Engineer: The target is a hexapeptide repeat of succinyl-transferase from Bacillales: MFFDWIYKKNLGLKIKLYKKMLNAQDKNLRIFGPLVIKSPDKINIGCNCKLNDFVFLHGGGGLCIEDYVTISAFAKVISYSYDTSNWPENYLKKEHISNHVHIGKGTWIGAGAIILPGVKITGEGVIVAAGSVVTKDIAENFVLVGGSPAKVLKRYV

The starting minibinder is: VDDDDEDDEFFNIFELLLRLLDEFFLRVMLAFMEALRKRAPDSDEEEAEEMMRKMMRRADKIMDAKFDALTDEMIKAAKEESEEEEH

Predicted structure:
């Protein structure tokens, strides 16, 4: 009872902080568990989004999440990487390169899916299957993508 | 691997607040464990449990009432100081 209260109270207050980090206190953001948020000042999140347990958001290269996006547990959205354009000459320095990420309206990112840096999901209502690795832009509306690398598996329209 | 992540060198008010919150609840847990360890063997277990629930309800009221205001003030102060340093 007491330890359960500590856990739930700590989590509830952390959820308030996550919403402040994302400047989303008035955006009807629903958060269902602990998150990892990096560079929140570079994250723009829309209204009516849902973030589940242990979602990882890295905004370092810029991250835009439109309205009604749902991100399921353990999914990772990553907007920066190392610059490999001069590999192997620079392999010991590992300098970052910013690659902004965009998640289109109504997209559902399945559990454990990974959105790689620079991916732009400009399509509306995209479904990313659980465990998928999205490596390329998705401009089609209302599609299911899946796999690693993710490919279109179904078109609903 | 994040060993070269410059975010680890970057002091952020939100990371501080999250760490302080974890530390606060760890200290609350340890204080209660110490109080239970020192409890007299002849104490009424029902009375001890009721006292603990009463303490939890009181802590809830205080935290809910003050948490948003205090953290908003700290975040605002940190942002204003950071913006002034950039200029």
């Amino acid at each position: 009872m007491f330890f359960d209260w500590i856990y739930k109270k700590n989590l509830g207050l952390k959820i308030k902080l996550y919403k402040k980090m994302l400047n989303a206190q008035d955006k009807n953001l629903r958060i269902f568990g602990p998150l990892v948020i990096k560079s929140p000042d570079k994250i723009n999140i829309g209204c009516n989004c849902k973030l589940n347990d242990f979602v990882f958001l890295h905004g370092g290269g810029g991250l835009c999440i439109e309205d009604y996006v749902t991100i399921s547990a353990f999914a990772k959205v990553i907007s920066y990487s190392y610059d490999t354009s001069n590999w192997p000459e620079n392999y010991l320095k590992k300098e970052h390169i910013s690659n902004h990420v965009h998640i289109g309206k109504g997209t559902w990112i399945g559990a454990g899916a990974i959105i790689l840096p620079g991916v732009k999901i400009t399509g509306e209502g995209v479904i990313v299957a659980a465990g998928s690795v999205v490596t390329k832009d998705i401009a089609e509306n209302f599609v299911l993508v899946g796999g690693s690398p993710a490919k279109v598996l179904k078109r609903y329209v | 691997v994040d060993d070269d992540d410059e975010d680890d060198e970057f002091f952020n008010i939100f990371e501080l607040l999250l760490r302080l919150l974890d530390e606060f609840f760890l200290r609350v847990m340890l204080a209660f464990m110490e109080a239970l360890r020192k409890r007299a063997p002849d104490s009424d277990e029902e009375e001890a449990e009721e006292m603990m629930r009463k303490m939890m309800r009181r802590a809830d009221k205080i935290m809910d009432a003050k948490f948003d205001a205090l953290t908003d003030e700290m975040i605002k102060a940190a942002k204003e100081e950071s913006e002034e340093e950039e200029h």

How does it sit?

Analyst: Every structure and outcome here is predicted rather than measured. Two binder helices lie along the target's helical N-terminal region. Their hydrophobic side chains cover target Phe2, Trp5, Ile6, Leu13 and Leu17, while their aspartates pair with target Lys9, Lys14, Lys16 and Lys20.

Engineer: Take V1A, F32S, M56A and D68G. Binder Val1 has no steady contact, Phe32 meets target Phe2, Met56 covers target Met1, Phe2 and Trp5, and Asp68 pairs with target Lys16 and Lys20.

Analyst: The mutant ranks worse. The smaller residues still reach target Phe2, but the Met1 contacts and position 68's salt bridges disappear. Either loss could contribute.

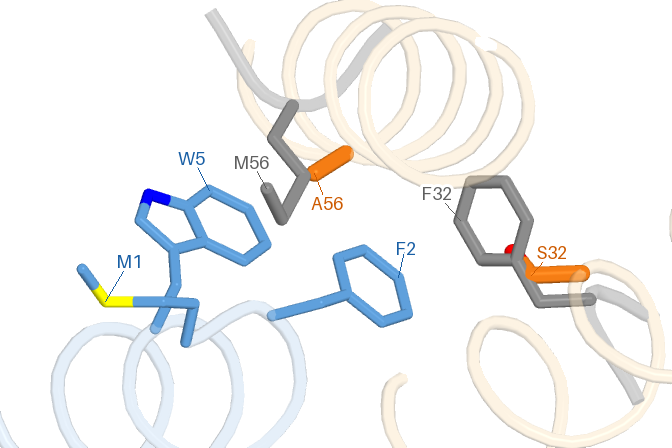
M56A and F32S beside target Met1, Phe2 and Trp5, with old side chains gray, new ones orange and target residues blue. Only one of the repeated predictions is pictured each time, with dashes for its possible hydrogen bonds; a bond that most other predictions lack is treated as absent in the text.

Engineer: What about D22V and F67Q? Binder Asp22 bonds to target Asn10 and Lys14, and Phe67 rests against target Leu13, Lys16 and Leu17.

Analyst: It is predicted to bind far worse, with no reliable placement. Removing both a salt bridge and hydrophobic cover may be why.

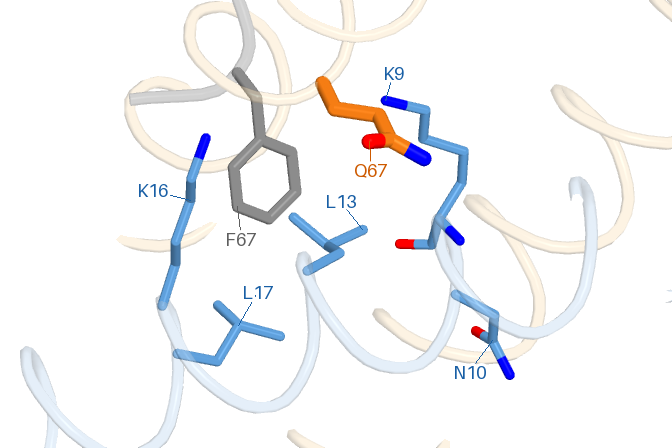
F67Q near target Lys9, Asn10, Leu13, Lys16 and Leu17.

Engineer: And E6P, V28R, M56A and M63R? Binder Glu6 has no steady partner, Val28 grazes target Phe2, and both methionines touch target Trp5.

Analyst: These are predicted to be strongly deleterious, leaving the pose uncertain. Arginines probably suit this hydrophobic, lysine-lined surface poorly.

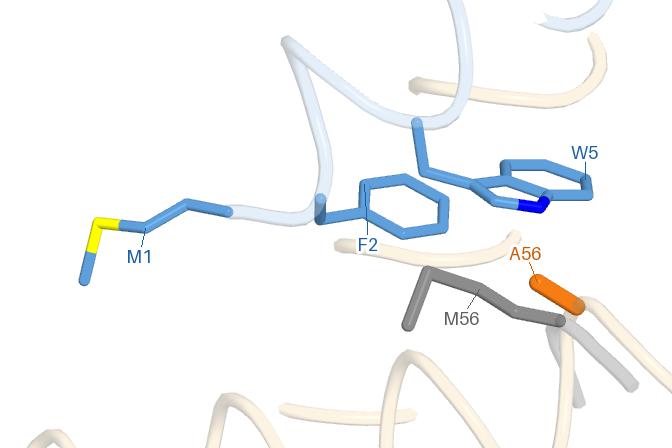
M56A beside target Met1, Phe2 and Trp5.

Engineer: F11D and M56E replace binder Phe11, which lacks steady contacts, and that same methionine over target Trp5.

Analyst: Together they are predicted to be neutral, so the starting sequence remains the working design. Binder Asp11 hydrogen-bonds to target Ser39, and Glu56 still touches target Phe2 and Trp5. A gain and a loss might cancel.

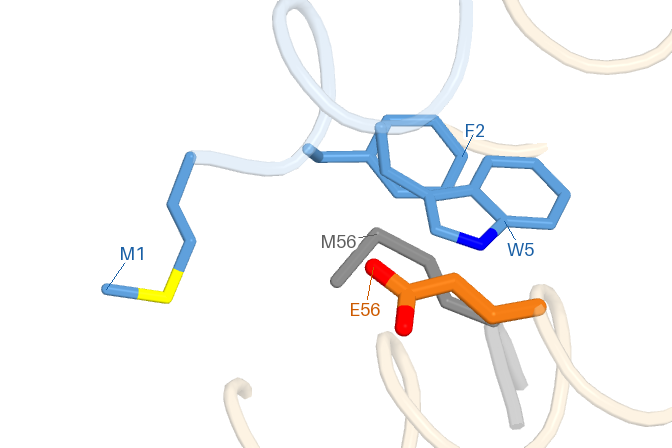
M56E beside target Met1, Phe2 and Trp5.

Engineer: How about D7S, F11D, M63L and K76A? Of these, only binder Met63 has steady contacts, with target Trp5 and Lys9.

Analyst: This ranks better and becomes the working design, with all four mutations. Binder Leu63 meets target Lys9 and Leu13, Asp11 bonds to target Ser39 despite nearby Asp41, and Phe10 gains target Met21, Pro40 and Asp41. Engaging that loop may help, though no mutation is isolated.

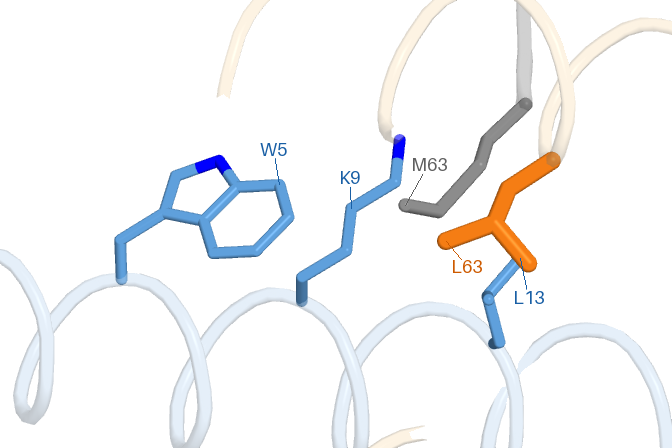
M63L among target Trp5, Lys9 and Leu13.

Engineer: Consider S7R, L18F, V28I and F67H. Binder Ser7 is unengaged, Leu18 touches target Lys14 and Leu17, Val28 brushes target Phe2, and Phe67 covers target Leu13 and Lys16.

Analyst: It is far inferior by the score. Contacts persist, and binder Arg7 and Phe18 even add target Tyr80 and Tyr18, respectively, so they don't explain the drop.

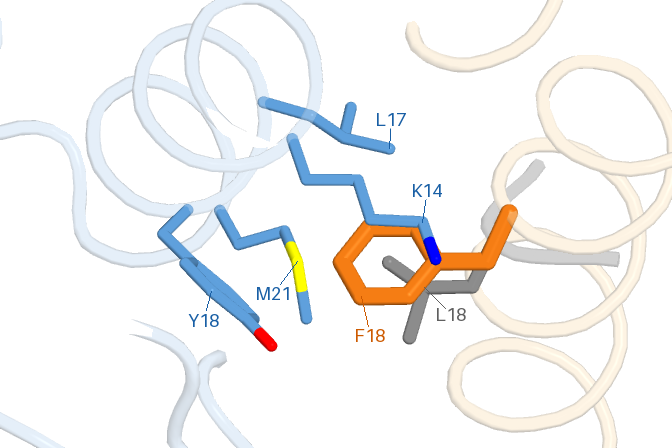
L18F near target Lys14, Leu17, Tyr18 and Met21.

Engineer: What of D22L, D64R, I75Q and K79A? Binder Asp22 holds target Asn10 and Lys14, Ile75 meets target Lys20 and Met21, and the others currently lack steady partners.

Analyst: They are predicted to destabilize the complex greatly, and no trustworthy pose emerges. Losing the aspartate's bonds is one plausible cause.

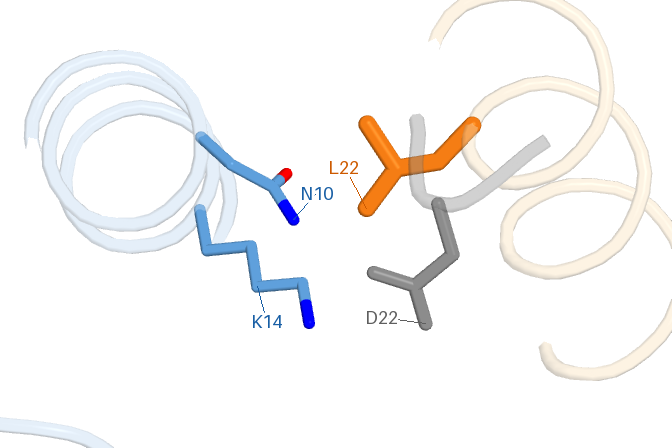
D22L, laid onto the earlier design's pose, near target Asn10 and Lys14.

Engineer: And F14S with F32L? Binder Phe14 nestles among target Leu17, Tyr18, Met21, Ile37 and Pro40, while Phe32 touches target Phe2.

Analyst: The pair is predicted to bind worse. Binder Ser14 retains only target Met21 and Pro40, and Leu32 has no steady contact, suggesting that aromatic bulk matters at one or both sites.

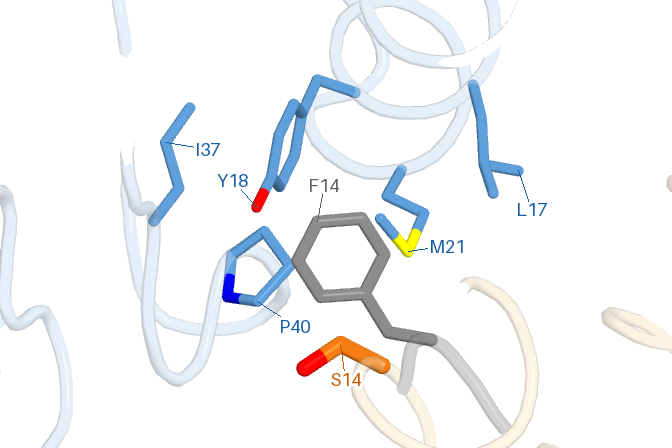
F14S among target Leu17, Tyr18, Met21, Ile37 and Pro40.

Engineer: D22S and D68Q change the binder aspartates that pair with target Lys14, Lys16 and Lys20.

Analyst: That mutant ranks far worse and cannot be placed with confidence. Both replacements are polar but uncharged, so negative charge probably matters at one position at least.

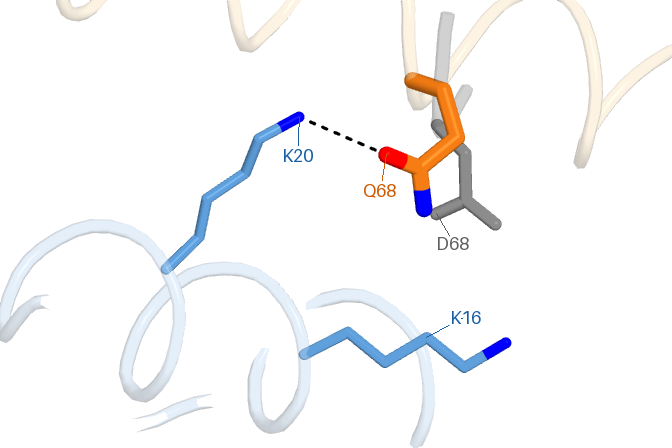
D68Q near target Lys16 and Lys20.

Engineer: What about D11F, L63I, F67K and D68G? Binder Asp11 bonds to target Ser39, and the others span target Lys9, Leu13, Lys16 and Lys20.

Analyst: The set is predicted to be highly deleterious. The loop contacts and position 68's salt bridges vanish, binder Ile63 shifts to target Trp5, and Lys67 sits near target Lys16, probably repelling it.

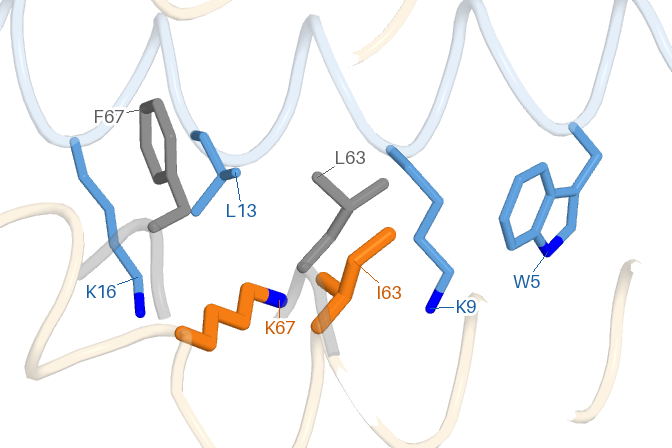
F67K and L63I near target Trp5, Lys9, Leu13 and Lys16, with the old binder laid onto the new pose.

Engineer: Take F10M and D60L. Binder Phe10 lies against target Met21, Pro40 and Asp41, and Asp60 pairs with target Lys9.

Analyst: It is inferior by the score. Binder Met10 keeps only target Asp41, and Leu60 trades the salt bridge for contact with target Trp5, which apparently doesn't compensate.

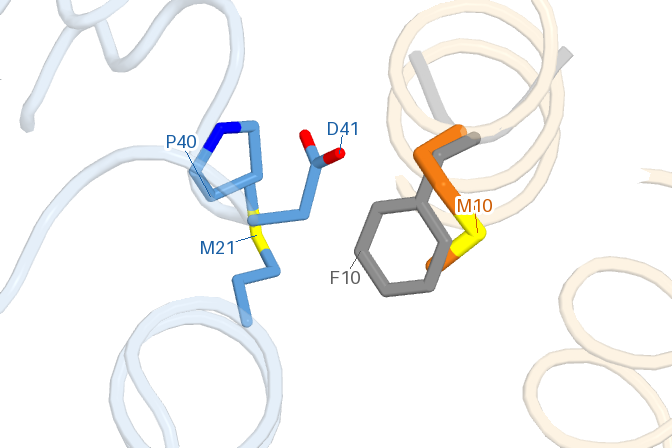
F10M beside target Met21, Pro40 and Asp41.

Engineer: And F10Y with L21I? That changes the same ring by the target's loop, plus binder Leu21, which touches target Leu13 and Lys14.

Analyst: The pair is predicted to be beneficial, and both join the working design. Binder Tyr10 keeps the ring's contacts and adds a hydrogen bond to the backbone of target Met21, while Ile21 also reaches target Asn10. Either could supply the gain.

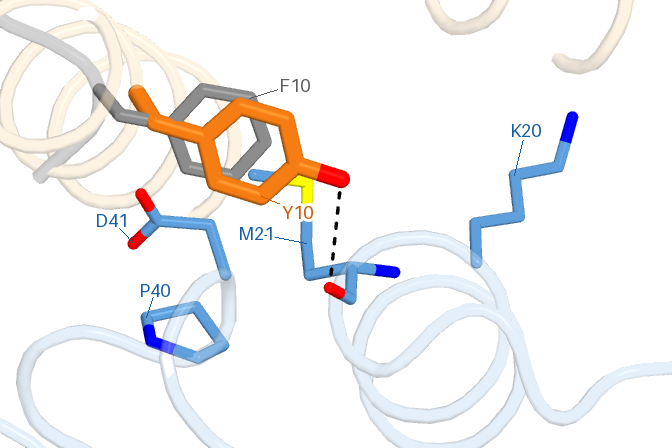
F10Y beside target Lys20, Met21, Pro40 and Asp41.

Engineer: Consider F14W, L18W, F25Q and T71D. Binder Phe14 and Leu18 share target Leu17, Phe25 contacts target Trp5, Ile6, Lys9, Asn10 and Leu13, and Thr71 hydrogen-bonds to target Lys20.

Analyst: This ranks far worse, without a dependable pose. The tryptophans may crowd the interface, and glutamine may fit a largely nonpolar site poorly.

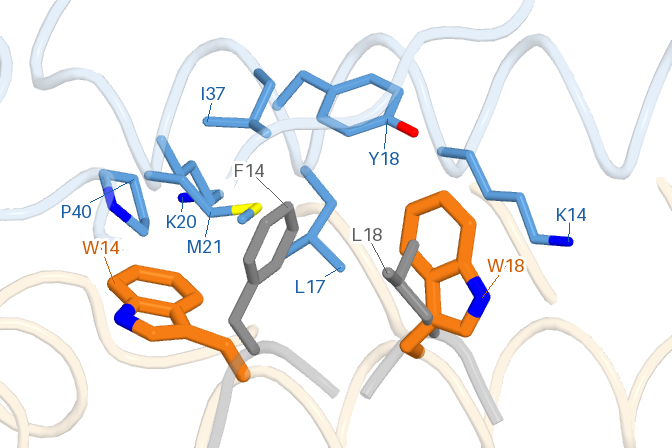
F14W and L18W near target Lys14, Leu17, Tyr18, Lys20, Met21, Ile37 and Pro40.

Engineer: How about D11F, D22N, F25L and T71N? The polar originals bond to target Ser39, Asn10, Lys14 and Lys20, and binder Phe25 reaches from target Trp5 to Leu13.

Analyst: Predicted binding is far worse, and the pose is unresolved. Every mutant replacing binder Asp22 fares this way, which hints that its charge matters, although it never changes alone.

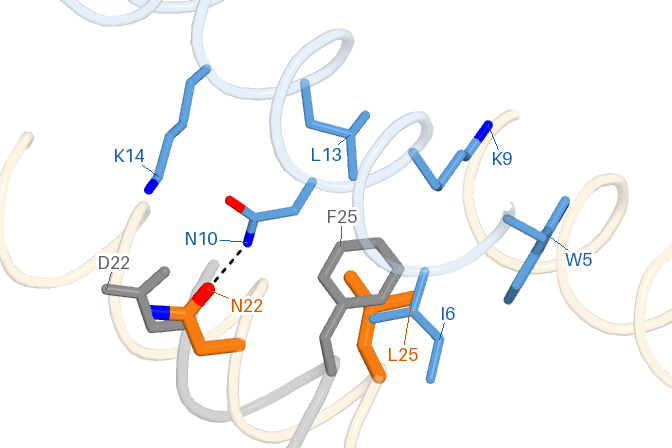
F25L and D22N near target Trp5, Ile6, Lys9, Asn10, Leu13 and Lys14.

Engineer: R27G and F32L replace binder Arg27, which has no steady contact, and Phe32, against target Phe2.

Analyst: They are predicted to destabilize the complex. Binder Leu32 still touches target Phe2, but Met52 loses target Met1. Glycine may weaken the helix, or leucine may substitute poorly for the ring.

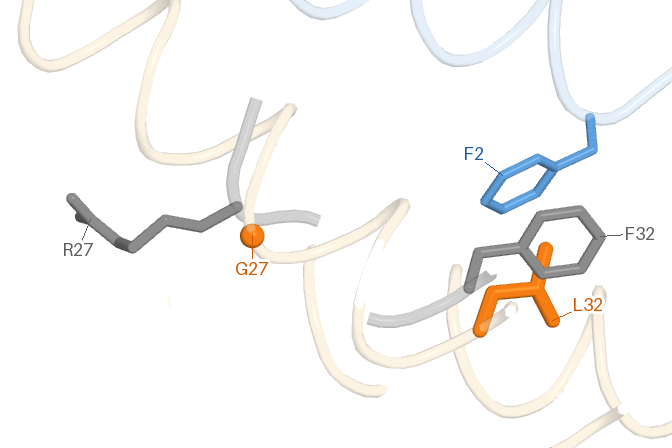
F32L and R27G, shown with target Phe2.

Engineer: And L17N, F25L, F32H and L63A? Binder Leu17 meets the target's own Leu17, Phe25 and Leu63 share target Lys9 and Leu13, and Phe32 covers target Phe2.

Analyst: The mutant ranks far worse. Most contacts survive, but binder Leu25 misses target Leu13, and Thr71 loses its bond to target Lys20. Smaller or more polar side chains probably bury this surface less well.

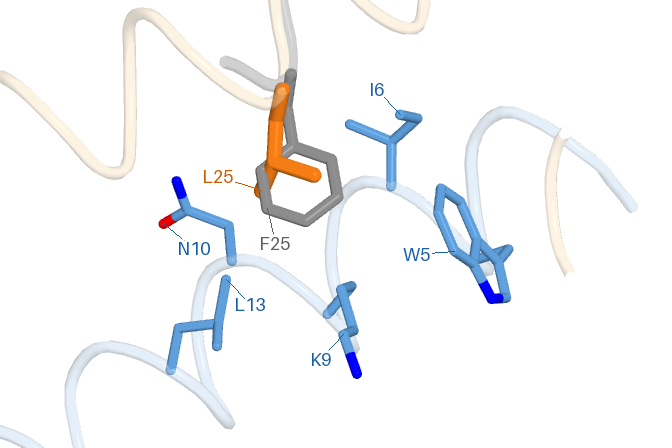
F25L among target Trp5, Ile6, Lys9, Asn10 and Leu13.

Engineer: Which design comes out best?

Analyst: The one carrying D7S, F10Y, F11D, L21I, M63L and K76A. It ranks far better than the start, and its predicted interface is confident: VDDDDESDEYDNIFELLLRLIDEFFLRVMLAFMEALRKRAPDSDEEEAEEMMRKMMRRADKILDAKFDALTDEMIAAAKEESEEEEH

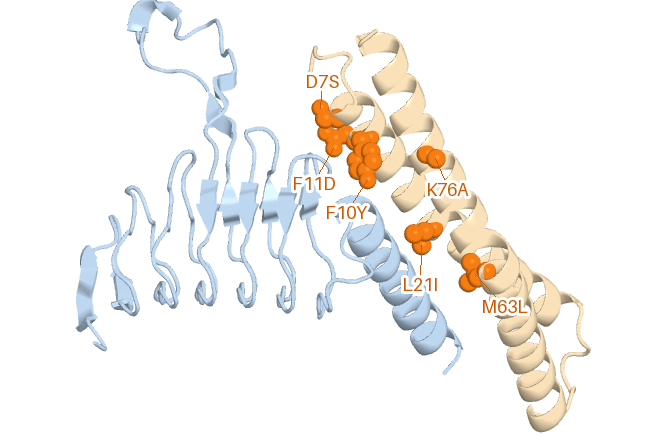
The final complex, with the target pale blue, the binder pale orange and side chains that differ from the start as orange spheres.

Engineer: So what does this target want?

Analyst: The predictions favor a hydrophobic face edged with acids, though grouped mutations leave individual roles inferred. On the binder, that means aromatic rings at 14, 25, 32 and 67, and aliphatic side chains at 17, 18, 21 and 63. Aspartates at 22, 60, 68 and 72 meet the target's lysines, while binder Tyr10 and Asp11 add hydrogen bonds to target Met21 and Ser39. The predictions disfavor combinations that remove those salt bridges, shrink the aromatic residues or make them polar, or put positive charge beside the target's lysines.